The target, a MoaD family protein from Thermoprotei, poses a problem of mixed chemistry. The site combines arginines and a tyrosine with aliphatic side chains and a proline-rich loop, so a nanobody must satisfy charges and cover hydrophobic surface side by side.

Target sequence: MKIIIRLYGQLQIDYNTREIVVEVNENNLTVKKLLDIINEKHLPGILEKIFGRNTRATHVLLHNGTAVKDLEEKISDEDVIAILPPAVGGRCE

Starting nanobody: EVQLQASGGGLVQPGGSLRLSCAASGITDDNTIMSWYRQAPGKQREVVATIADDGYTFYQDSVEGRFTISRDMAKNTVYLQMNSLKPEDTAVYFCNAEILRRRALDYWGQGTQVTVSS

Numbering is sequential along each chain, with no antibody scheme applied. Every structure and every effect on binding here is a computed prediction, not a measurement.

At the start, the binder's CDR3 faces the target's arginines and the strand around V80, while CDR2 lies against the L84 to A87 loop. All replacements are in the binder.

## Variant 1: CDR1 and CDR2

The replacements are I to A at position 33, G to K at 55, Y to P at 56 and F to Y at 58. Predicted affinity decreases sharply, and no reliable complex emerges. Binder I33 originally rests on target Y8 and L84, binder Y56 covers the target's proline-rich loop, and binder F58 meets target G9, Q10 and I13. Lost hydrophobic cover is a plausible cause, though no single replacement can be blamed.

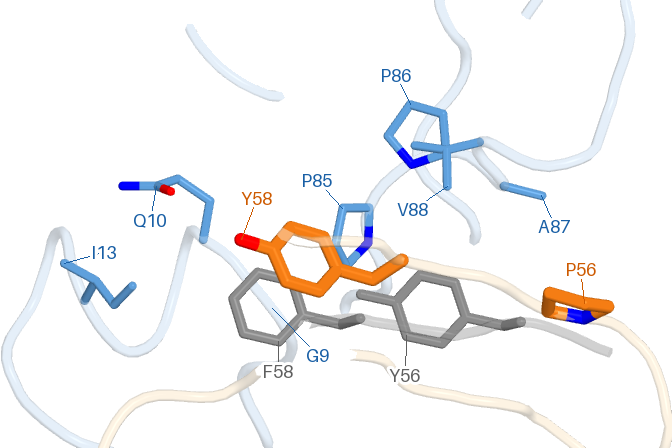
F to Y at 58 and Y to P at 56 near target Q10, I13 and P85, with old side chains gray, new ones orange and target residues blue. Only one of the repeated predictions is pictured each time, with dashes for its possible hydrogen bonds; a bond that most other predictions lack is treated as absent in the text.

## Variant 2: CDR2 and CDR3

With T to I at position 50, G to V at 55, E to I at 98 and L to R at 100, the modelled interface deteriorates badly. Binder E98 forms salt bridges with target R6 and R18 and a hydrogen bond with Y8, none of which isoleucine can make. Arginine at 100 also brings charge to where leucine touches target A82. The placement is too uncertain to show new contacts.

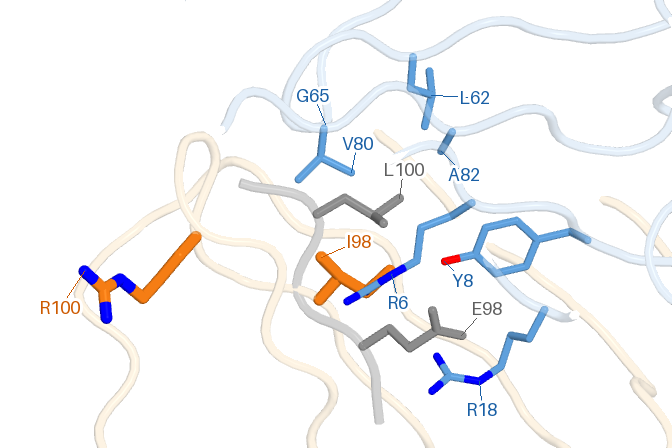
E to I at 98 and L to R at 100, with target R6, Y8, R18 and A82.

## Variant 3: Positions 57, 98, 100 and 104

Combining T to L at position 57, E to M at 98, L to V at 100 and A to D at 104 is expected to hurt greatly. The docking is again unresolved. The arginines lose their partner at binder position 98, and an acid replaces the alanine lying on target V80; either could be costly.

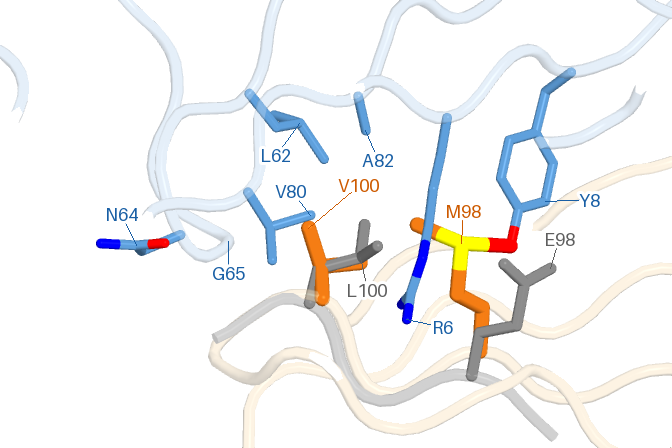
L to V at 100 and E to M at 98, with target R6, Y8, V80 and A82.

## Variant 4: Exchanging the acids

Here the replacements are F to V at position 58, E to D at 98, R to G at 103 and D to E at 106. Predicted affinity is essentially unchanged, so the starting sequence remains the working design. The shorter binder D98 keeps target R6 and Y8 but lets go of R18, which binder E106 still pairs with. Binder V58 trades target G9, Q10 and I13 for L84 and P85, and binder G103 retains only the backbone hydrogen bond to target E78.

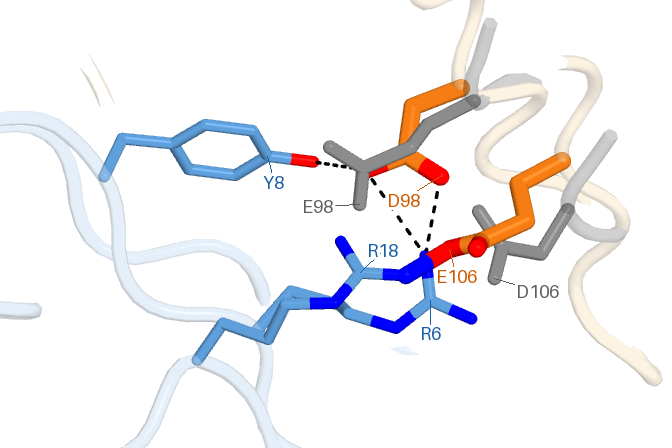
E to D at 98 and D to E at 106, beside target R6, Y8 and R18.

## Variant 5: Positions 57, 58, 98 and 103

This variant has T to Q at position 57, F to T at 58, E to L at 98 and R to Y at 103. The modelled interface deteriorates, leaving no dependable pose. Neither binder E98's salt bridges to the arginines nor binder R103's to target E78 can survive these replacements, which may explain the loss.

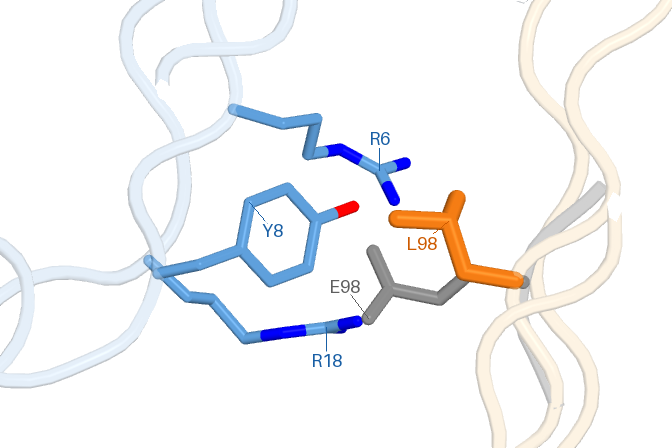
E to L at 98, overlaid on the earlier pose with target R6, Y8 and R18.

## Variant 6: Position 98 alone

E to W at position 98 is expected to hurt severely, and the binder finds no settled position. A bulky neutral ring replaces the carboxylate serving target R6, Y8 and R18. Charge and size change together, but since aspartate is tolerated while variants with nonpolar residues here all lose ground, the acid probably matters.

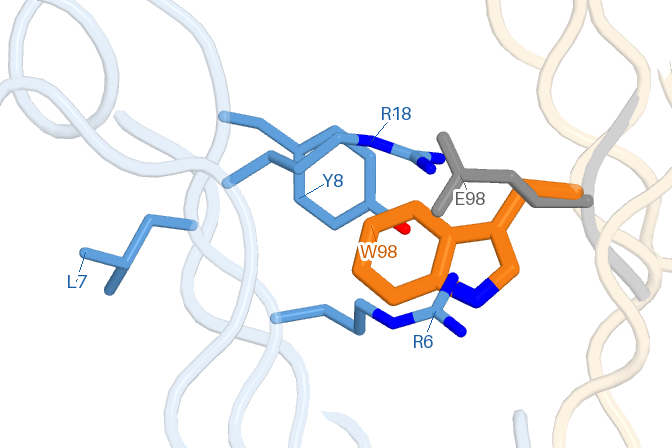
E to W at 98, superimposed on the earlier pose beside target R6, Y8 and R18.

## Variant 7: Position 104 alone

With A to L at position 104, predicted affinity increases. Alanine touches only target V80, whereas leucine also reaches I4 and R6, apparently filling spare room over the strands. Binder D106 gains a salt bridge to target R6, while binder N31 loses its hydrogen bond to target G65. This becomes the working design.

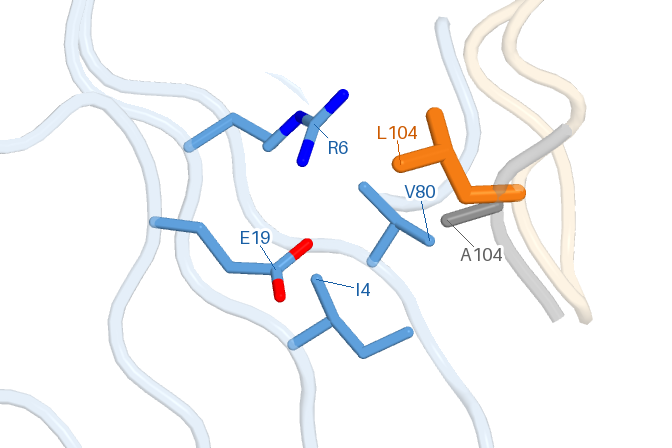
A to L at 104, among target I4, R6 and V80.

## Variant 8: Positions 51, 55, 58 and 100

Taken together, I to F at position 51, G to S at 55, F to L at 58 and L to I at 100 are expected to hurt. Binder I100 touches target Y8, N64, G65 and V80 but lacks leucine's backbone hydrogen bond to G65. Binder L58 shifts toward target L84 and P85, and binder Y56 loses both target prolines. Positions 51 and 55 contribute little contact, so poorer loop packing is one possible reading.

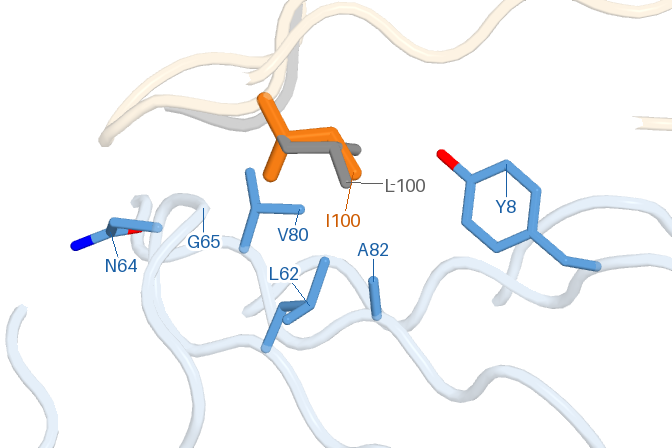
L to I at 100, with target Y8, N64, G65 and V80.

## Variant 9: CDR2 and the acids

The replacements are T to A at position 57, F to V at 58, E to D at 98 and D to E at 106. The modelled interface improves, and all are carried forward. Binder D98 holds target R6 and Y8, while binder E106 bridges R6 and R18. Binder V58 settles on target P85, and binder T50, Y56 and Q60 pick up target Y8, H59 and I13 respectively.

Three of these replacements appear in variant 4 without net benefit. The difference could lie in the binder's A57, its L104 or the retained R103.

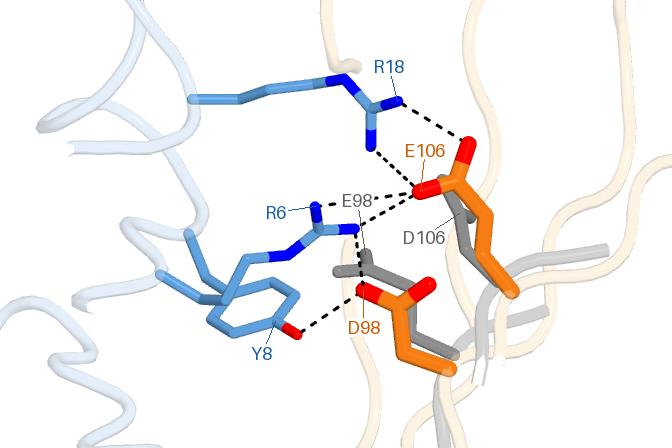
E to D at 98 and D to E at 106, facing target R6, Y8 and R18.

## Variant 10: Position 100 alone

L to F at position 100 leaves predicted affinity about level and is not kept. The ring lies on target N64, G65 and V80, giving up leucine's contact with A82 and backbone hydrogen bond to G65. Binder R102 loses hydrogen bonds to target N64 and D77, while binder Y37 gains one to target R18. The gains and losses seem to cancel.

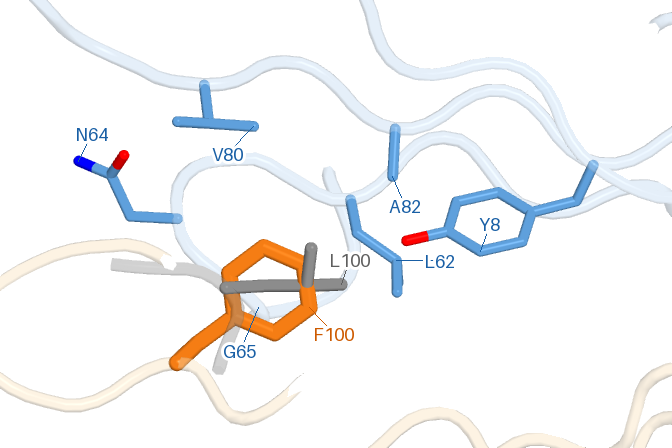
L to F at 100, near target N64, G65, V80 and A82.

## Variant 11: Positions 58, 98, 103 and 106

V to F at position 58, D to E at 98, R to G at 103 and E to D at 106 bring a large decrease in predicted affinity. Binder E98 regains target R18, but binder D106 no longer reaches R6, and glycine forfeits the salt bridge to target E78. Binder F58 lies on target Y8, L84 and P85, perhaps displacing binder I33 and T50, which lose L84 and Y8 respectively. These contacts do not fully explain so large a drop.

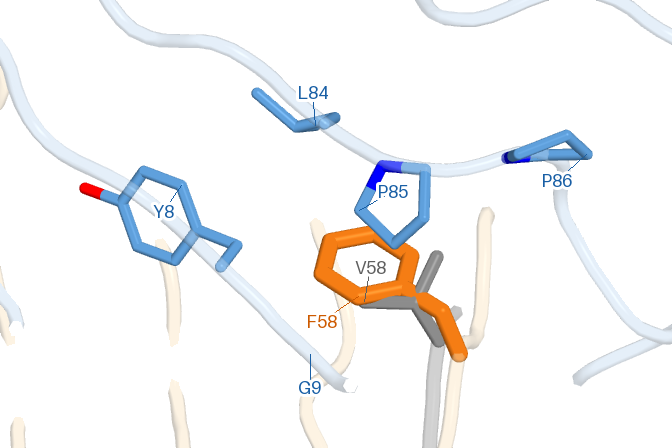
V to F at 58, with target Y8, L84 and P85.

## Variant 12: Position 33 alone

On replacing I with G at position 33, the modelled interface deteriorates drastically, with no credible binding mode. Isoleucine sits against target Y8 and L84. Glycine removes that hydrophobic support and may also loosen CDR1.

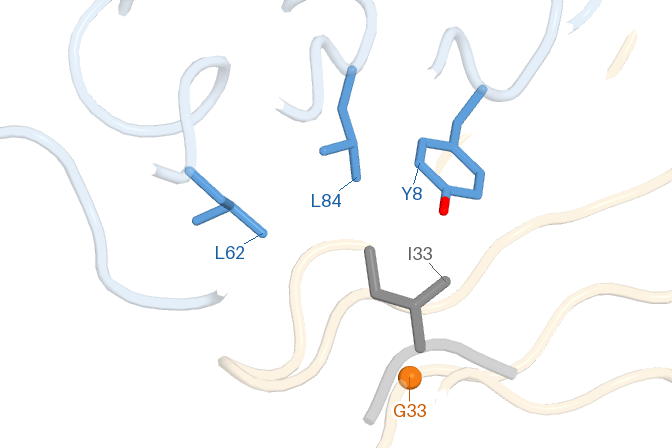
I to G at 33, mapped onto the earlier pose with target Y8, L62 and L84.

## Variant 13: Position 35 alone

S to W at position 35 is expected to hurt substantially. The binder's serine only grazes target Y8, and with tryptophan the complex becomes uncertain. Most likely the slight contact marks a space too tight for an indole ring.

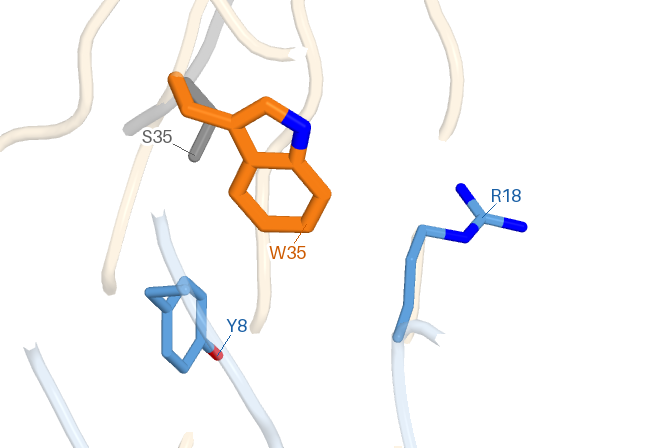
S to W at 35, next to target Y8 and R18.

## Variant 14: Position 56 alone

Predicted affinity decreases with Y to M at position 56. Tyrosine contacts target H59, L84 and A87 and hydrogen-bonds to the backbone of P85 and A87; methionine keeps only L84. The loop appears to reward a broad ring with a polar tip more than a flexible hydrophobic chain.

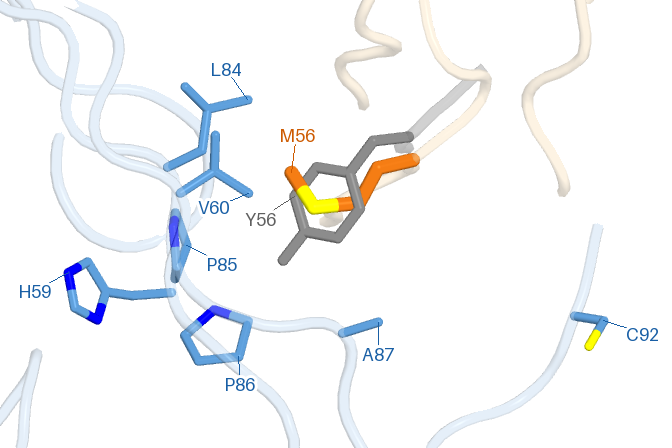
Y to M at 56, beside target H59, L84, P85 and A87.

## Variant 15: All three CDRs

With D to S at position 30, A to T at 52, L to F at 100 and R to K at 102, the modelled interface improves, giving a new working design. Binder F100 again covers target N64, G65 and V80, binder I33 moves from target L84 to L62, and binder Y37 engages target R18. Binder T52 just brushes target L84, while binder S30 and K102 make no lasting contact, so the old arginine's links to target N64, D77 and E78 are gone. Since F100 alone is neutral, the gain presumably involves the other replacements, but the contacts do not show how.

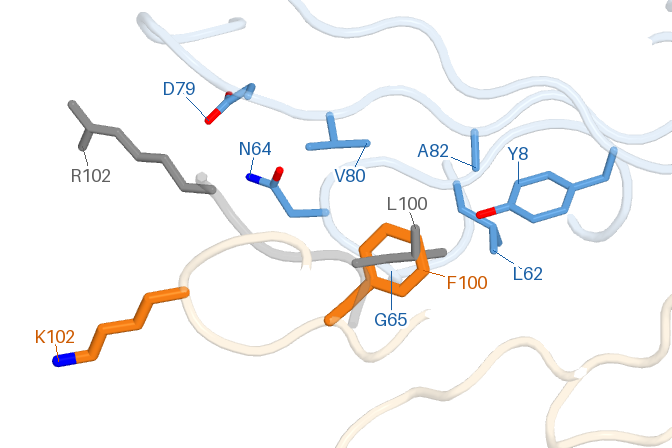
L to F at 100 and R to K at 102, with target N64, G65, D79 and V80.

## Variant 16: Positions 33, 35, 56 and 58

I to M at position 33, S to F at 35, Y to K at 56 and V to F at 58 lower predicted affinity steeply. No trustworthy pose remains. The binder loses the tyrosine spanning the target's proline-rich loop and again puts a ring at 35, near target Y8. Both positions have already proved sensitive in isolation.

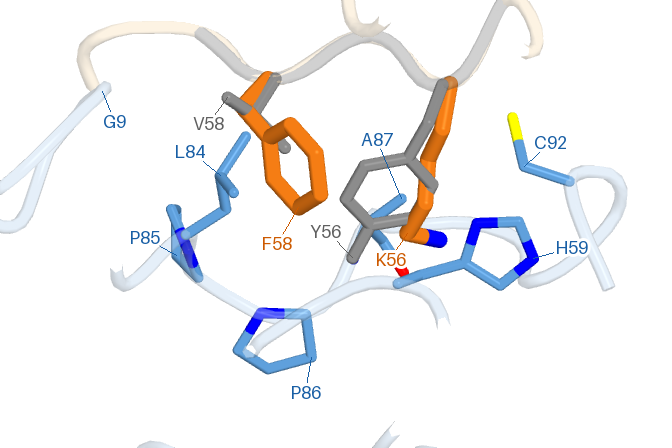
Y to K at 56 and V to F at 58, placed on the earlier pose near target H59, L84 and P85.

## Variant 17: Positions 50, 54, 100 and 104

The combination of T to V at position 50, D to S at 54, F to G at 100 and L to F at 104 is expected to hurt heavily, and the binder's placement becomes unclear. Glycine removes the ring covering target N64, G65 and V80, while phenylalanine may crowd the spot where leucine meets R6 and V80. Binder T50, on target Y8, changes too, so the cause cannot be singled out.

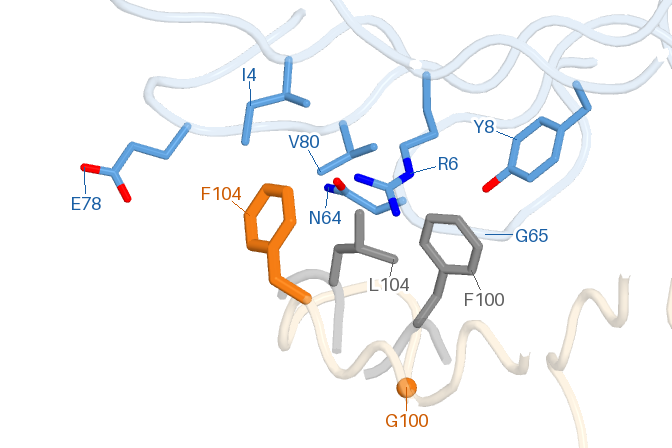
L to F at 104 and F to G at 100, overlaid on the earlier pose with target R6, N64, G65 and V80.

## What the target wants

The best design is variant 15, which also carries the replacements of variants 7 and 9. Its modelled interface is confidently placed and far better than the starting one.

Final nanobody: EVQLQASGGGLVQPGGSLRLSCAASGITDSNTIMSWYRQAPGKQREVVATITDDGYAVYQDSVEGRFTISRDMAKNTVYLQMNSLKPEDTAVYFCNADIFRKRLLEYWGQGTQVTVSS

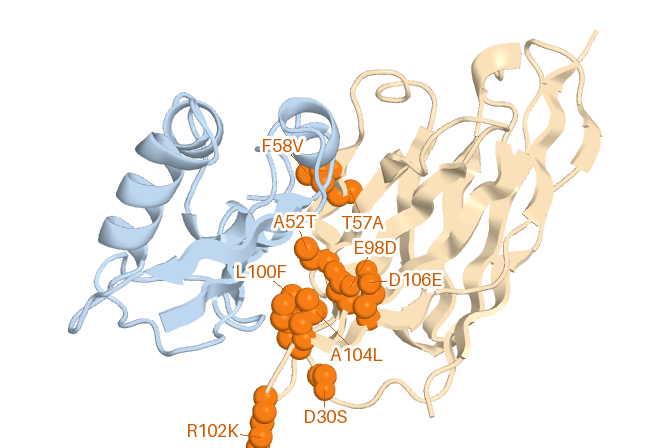
The final complex, with the target pale blue, the binder pale orange and side chains that differ from the start as orange spheres.

The predictions favor acids at binder positions 98 and 106 against target R6 and R18, with 98 also hydrogen-bonding to Y8. Around them they favor fitted hydrophobic side chains: isoleucine at 33 on target Y8 and L62, leucine or phenylalanine at 100 by target G65, and leucine at 104 over target R6 and V80. Tyrosine at 56 suits the proline-rich loop, with valine at 58 a compatible neighbor. The binder's framework completes the surface, Y37 meeting target Q12 and R18, and V47 lying on target G9, Q12 and I13.

They argue against nonpolar residues at 98, stripping the side chain from 33, giving up the tyrosine at 56, and adding bulk at 35.